The target is a VOC family protein from Leptospira.

Target sequence: MPEQNVSRNKTLNLYSINLAGGENCSEPLHFYQSILGGKVLKESFGHAELELQSGLRIVFSKETEHCPVRGGTLTLHMSQNDPIDRILSHCQLLQDVPTQGYSLYEDHWGNWIWLYFAKN

Starting minibinder: GEAEIEYIMAKVRAVVARLRPVPKGDVEKRAVIEPELRVWADKLQDPINIAYKQLHAAEDDGDEAEQARLEAKLAEMEEVEEQAMTLLQ

A model of the two together, with the target as the first chain:
């Protein structure tokens, strides 16, 4: 009964999460590095890669007709005194829901950021 | 393929060479050349994206020779892209 011995299939490996990179991917790369930290792996006009301390890779790509890119959404926990001024000064506030403890922003490249108040 | 990528890069380099000596104030001459440069530079993005997908696959496979080849190819294409995009800014 060979088919009964098939092991459970492995799950797919997450290589990266991709965000919209606009016309010069260095710009969102440095913006997100400034708020998330991490190591720059690659930096160019059409492609950039940021490796977070966790090992998660964020890739920024320039959209073309044959390589479409959708904006992505990040949810960030905000601790007291976290440096959100960069978000406030560089992103457009879309929704502010203080009674639920969160706000929604859009960056310059079509990505969304939810800020959640962190209870530490 | 590879021949198409080399053709695109040669075209971008040629247009870069034509545009670089043109002063920013020469609006008429720049208006003729800049659209041509943008068309050819934009054609590099698909090859770059494909090469990154191939590089990531080579990294997963531990194929160090293929990684080095793709990194060199990307460095060349991205240098050409940077020359073009810097002039278009």
């Amino acid at each position: 009964m060979p088919e009964q011995n098939v092991s459970r299939n492995k799950t797919l490996n997450l290589y990266s999460i991709n965000l919209a990179g606009g016309e010069n991917c260095s710009e969102p790369l440095h913006f997100y590095q400034s708020i998330l930290g991490g190591k720059v792996l690659k930096e160019s006009f059409g492609h950039a890669e940021l490796e977070l301390q966790s090992g998660l890779r964020i890739v920024f790509s320039k959209e073309t007709e044959h390589c479409p890119v959708r904006g992505g959404t990040l949810t960030l926990h905000m601790s007291q005194n976290d440096p959100i001024d960069r978000i406030l000064s560089h992103c457009q506030l879309l929704q502010d829901v203080p009674t639920q403890g969160y706000s929604l922003y859009e960056d310059h490249w079509g990505n969304w950021i939810w800020l959640y108040f962190a209870k530490n | 393929g590879e021949a198409e990528i080399e053709y695109i890069m040669a075209k971008v380099r040629a247009v870069v060479a034509r545009l670089r000596p043109v002063p920013k104030g020469d609006v008429e001459k720049r208006a003729v050349i800049e659209p041509e440069l943008r068309v050819w530079a934009d054609k590099l993005q698909d090859p770059i994206n494909i090469a990154y997908k191939q590089l990531h696959a080579a990294e997963d496979d531990g194929d160090e020779a293929e990684q080095a080849r793709l990194e060199a190819k990307l460095a060349e294409m991205e240098e050409v892209e940077e020359q073009a995009m810097t002039l278009l800014q």

Every structure and binding outcome here is computed; none has been measured.

## Variant 1: Q45F, E78V

Binder Q45, on helix 2, hydrogen-bonds to the target's G46 backbone and rests against G46, K62 and T64. Binder E78, on helix 3, hydrogen-bonds to target S44. The variant's predicted affinity drops sharply, so the starting design remains the incumbent. No reliable binding pose emerges, perhaps because neither new side chain can hydrogen-bond.

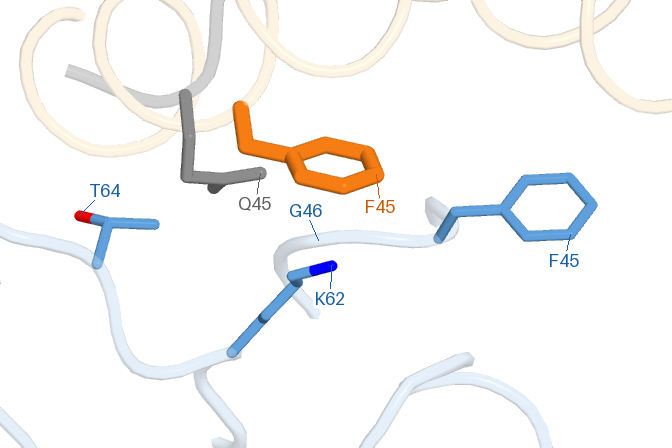
Q45F near target F45, G46, K62 and T64, with the old side chain gray, the new one orange and target residues blue. Here and below, any dashes link polar atoms that lie close in one sampled model; some don't hold up in repeat predictions, and the text doesn't count them.

## Variant 2: Y52A, E59M

On helix 2, Y52 lies against target K42 and H47, while E59 hydrogen-bonds to target Y15 and forms a salt bridge with R57. With both changes installed, the binder is expected to prove far inferior. Its placement is uncertain, plausibly through losing the aromatic ring, the charge pair or both.

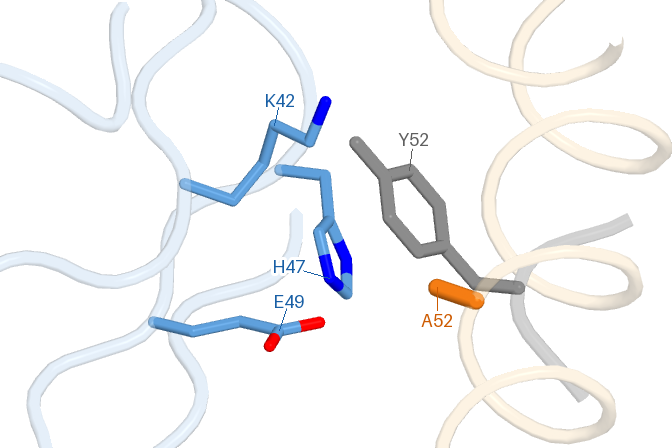
Y52A with target K42, H47 and E49.

## Variant 3: D42F, Q45R

D42, on helix 2, forms a salt bridge with target K62, which binder Q45 also touches. The variant's modelled binding badly underperforms the incumbent's. No convincing complex forms; removing an acid and adding a positive charge beside a lysine is probably unfavorable.

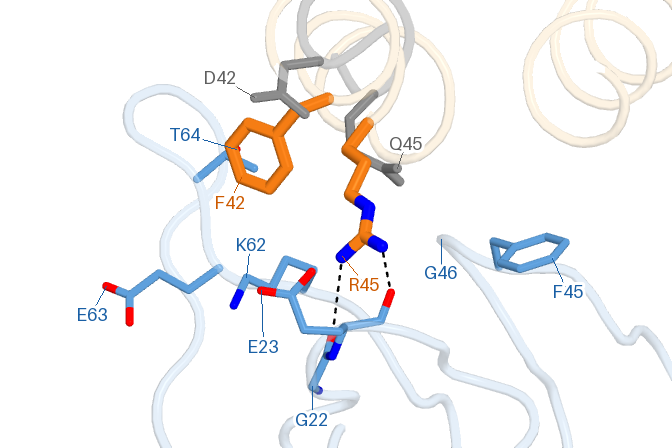
Q45R and D42F with target residues including E23, G46, K62 and T64.

## Variant 4: Y52W, E78P

Binder Y52 meets target K42 and H47, and binder E78 bonds to target S44. This variant is a much weaker predicted hit than the incumbent, with no settled pose. Tryptophan may fit poorly where tyrosine sits, and proline may distort helix 3.

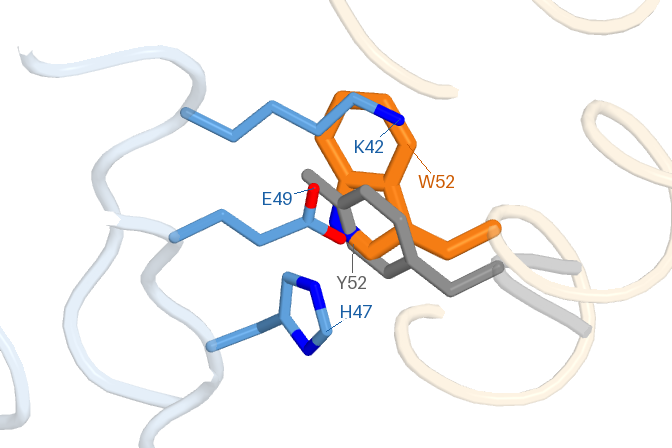
Y52W beside target K42, H47 and E49.

## Variant 5: D46H, M85N

D46, on helix 2, hydrogen-bonds to target T64 and H66, and M85, on helix 3, leans on target F45. The pair is likely a major setback. The binder cannot be placed reliably: histidine may not reproduce aspartate's bonds, and polar asparagine is a poor partner for a phenyl ring.

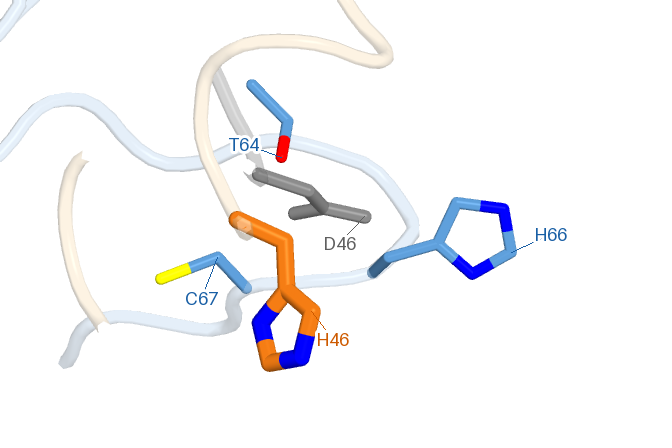
D46H with target T64, H66 and C67.

## Variant 6: R38I, Y52L

On helix 2, R38 grazes target E23, and Y52 contacts target K42 and H47. Computed affinity falls steeply, leaving no dependable pose. Alanine, tryptophan and leucine at 52 all accompany losses, suggesting a specific fit for tyrosine, though none is tested alone.

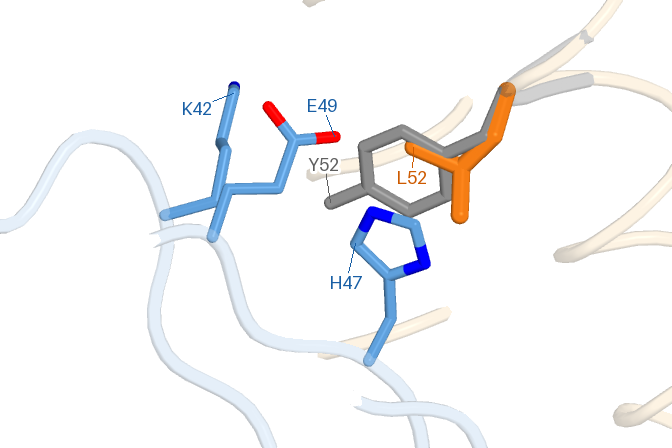
Y52L laid onto the earlier design's pose, with target K42, H47 and E49.

## Variant 7: H56E, E71D

H56, on helix 2, sits against target Y15 and hydrogen-bonds to target E49; E71, on helix 3, brushes target K42. With these changes, the binder is predicted to be greatly inferior. Its position is unresolved, possibly because the new glutamate repels E49.

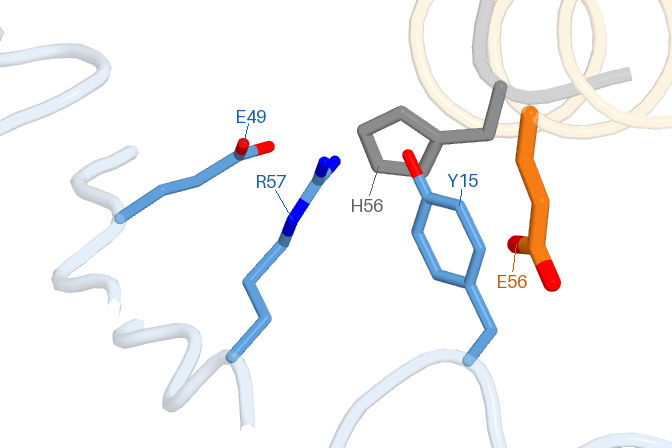
H56E with target Y15, E49 and R57.

## Variant 8: D46S, H56F

Binder D46 bonds to target T64 and H66, and binder H56 to target E49. The variant's predicted binding underperforms the incumbent's, with no trustworthy pose. Serine may be too short for aspartate's partners, and phenylalanine keeps a ring but cannot bond to E49.

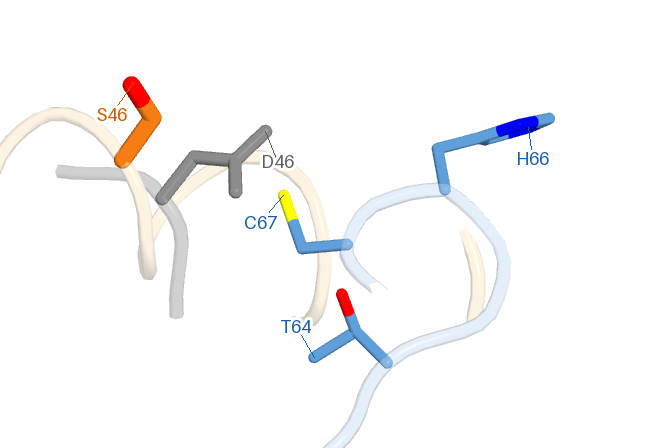
D46S beside target T64, H66 and C67.

## Variant 9: D46L, E81L

Binder D46 engages the target loop at T64 and H66, while E81, on helix 3, rests on target F45. This variant is modelled as a weaker hit than the incumbent. Its contacts are uncertain, but leucine at 46 presumably forfeits the loop's hydrogen bonds.

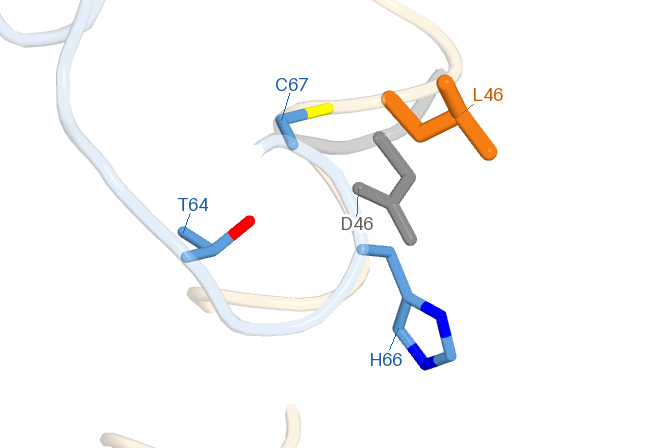
D46L near target T64, H66 and C67.

## Variant 10: H56W, T86S

Binder H56 contacts target Y15 and E49, and T86, on helix 3, only skims target F45. The pair is likely a setback. No clear pose results; tryptophan may be unable to match histidine's bonding geometry.

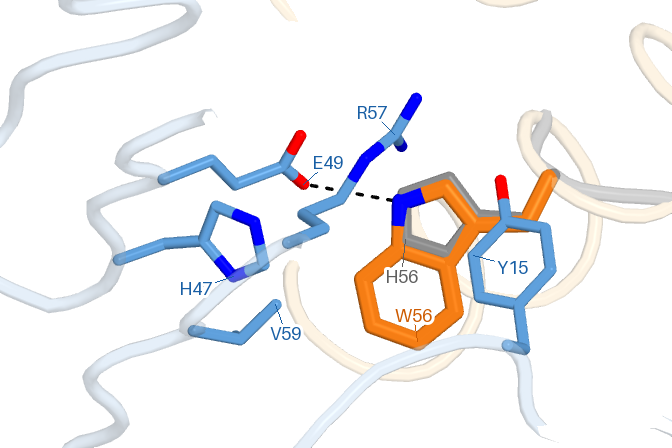
H56W with target Y15, H47, E49, R57 and V59.

## Variant 11: Y7R, D60V

Neither Y7, on helix 1, nor D60, on helix 2, has a lasting target contact. The variant's predicted affinity increases greatly, and it becomes the incumbent, carrying both changes forward. Binder V60 now packs against target Y15, while R7 stays out of contact. Replacing a charge with a nonpolar group beside that ring plausibly helps, although the two changes are not tested separately.

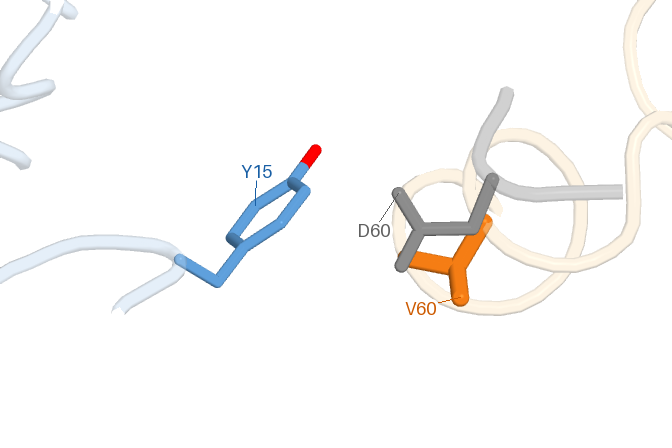
D60V with target Y15.

## Variant 12: E81M, T86V

In the incumbent's helix 3, E81 hydrogen-bonds to the target's G46 backbone, and T86 makes no consistent contact. With both changes installed, the binder is expected to prove superior, and it takes over as incumbent. M81 has no stable contact, V86 just reaches target F45, and binder Q45 loses its own bond to G46. These contacts do not explain the gain.

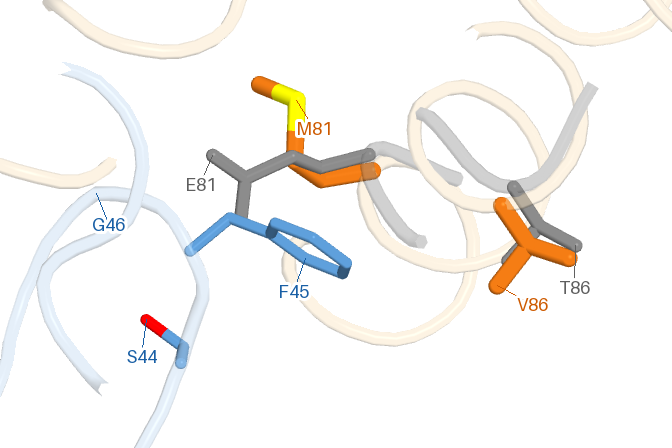
E81M and T86V with target S44, F45 and G46.

## Variant 13: D26N, P47K

D26, in a binder loop, and P47, on helix 2, make no regular contact with the target. The variant's computed binding parallels that of the incumbent, which is kept. Neither new residue engages the target, which may explain the tie, although binder I50 loses its contact with target H66.

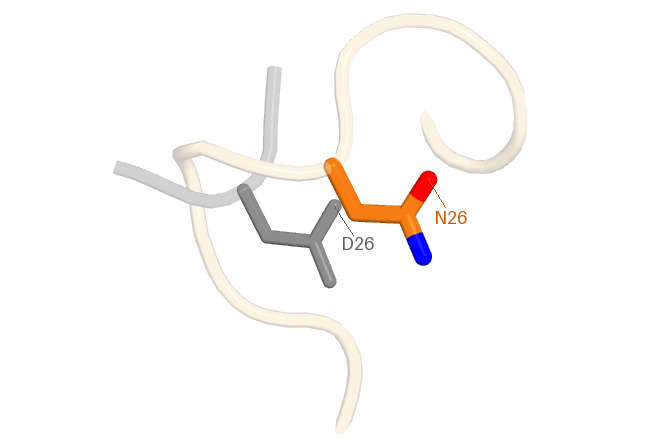
D26N, with no target residue near enough to draw.

## Variant 14: Q45R, E78V

Binder Q45 now rests on target G46 and T64, and binder E78 still bonds to target S44. This variant is a far weaker predicted hit than the incumbent and has no reliable pose. Both changes appeared in earlier losing pairs. Arginine may crowd the site, and valine cannot bond to S44.

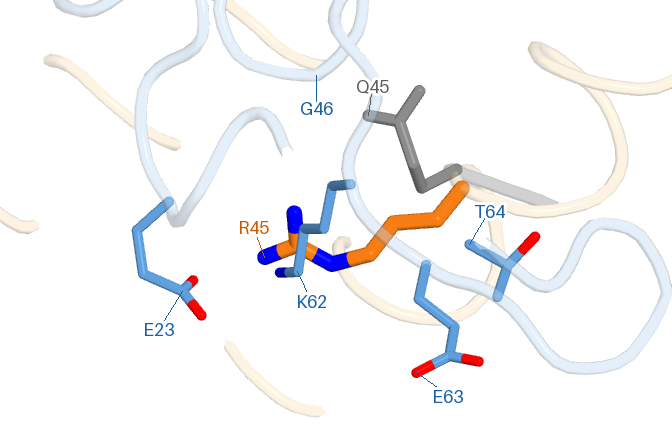
Q45R laid onto the earlier design's pose, with target E23, G46, K62, E63 and T64.

## Variant 15: I50Y, E71Y

I50, on helix 2, lies against target H66, and binder E71 lightly touches target K42. The pair is likely a setback. Y50 only grazes target C67, and Y71 holds no contact. The larger ring at 50 may fit against H66 less well than isoleucine does.

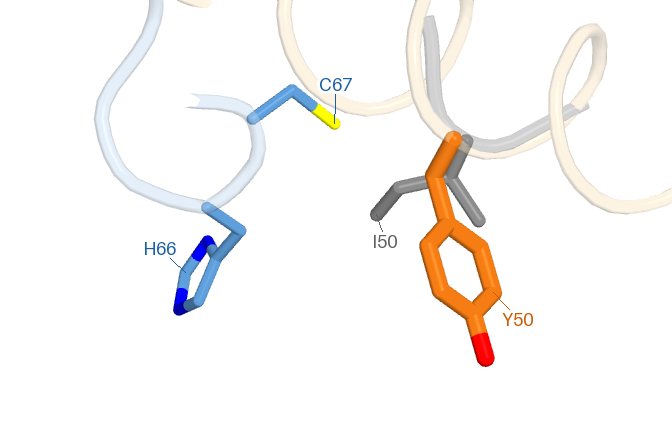
I50Y with target H66 and C67.

## Variant 16: D46R, E78D

Binder D46 hydrogen-bonds to target T64 and H66, including the H66 backbone, despite sitting near acidic target E65. Binder E78 bonds to target S44. Predicted affinity decreases sharply, and the incumbent stays.

R46 keeps packing and hydrogen bonding with H66 but loses T64 and the backbone bond, while D78 trades S44 for a salt bridge with target K42. Elsewhere, binder Q45 regains its G46 bond and V86 settles on target F45, but binder I50 and K53 lose target H66 and C67, respectively. A looser hold on this loop probably outweighs any relief of charge repulsion.

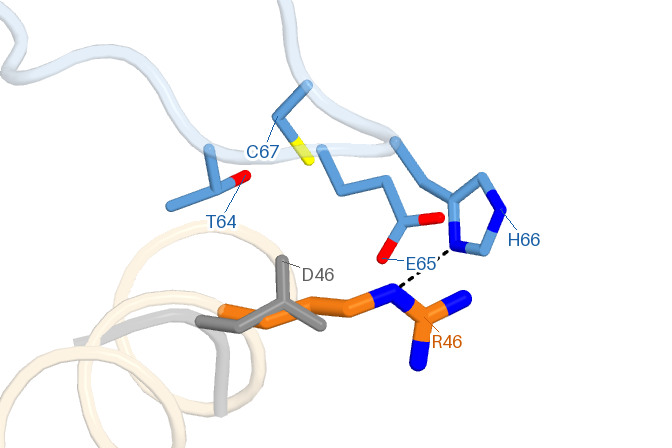
D46R with target T64, E65, H66 and C67.

## The resulting design

The best design is variant 12, carrying Y7R, D60V, E81M and T86V. It is predicted to bind far better than the start, with a confidently modelled interface.

Final sequence: GEAEIERIMAKVRAVVARLRPVPKGDVEKRAVIEPELRVWADKLQDPINIAYKQLHAAEVDGDEAEQARLEAKLAEMEEVMEQAMVLLQ

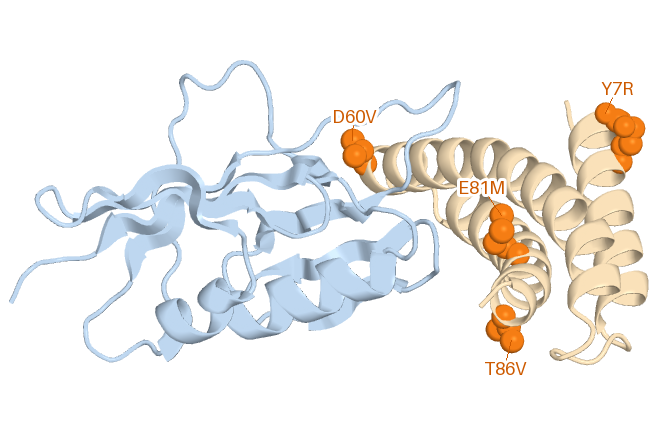
The final complex, with the target pale blue, the binder pale orange and side chains that differ from the start as orange spheres.

## What the target wants

The predictions favor an interface carried mainly by binder helix 2. At the target's K62–C67 loop, they favor short polar side chains: D42 pairs with K62, D46 bonds to T64 and H66, and N49 bonds to T64 and the K62 backbone. Binder Q45, I50 and K53 pack around them. Further along, the binder's aromatic Y52 meets target H47, H56 bonds to target E49, and acidic E59 pairs with target R57. Target Y15 is met by binder H56, E59 and a small nonpolar residue at 60. On helix 3, the predictions favor glutamate at 78 for target S44 and nonpolar methionine at 85 for target F45.

They disfavor bulky or positive replacements at binder 45 and 46, an acid or larger ring at 56, and giving up Y52 or E78. All changes come in pairs, so each preference for a single position remains an inference.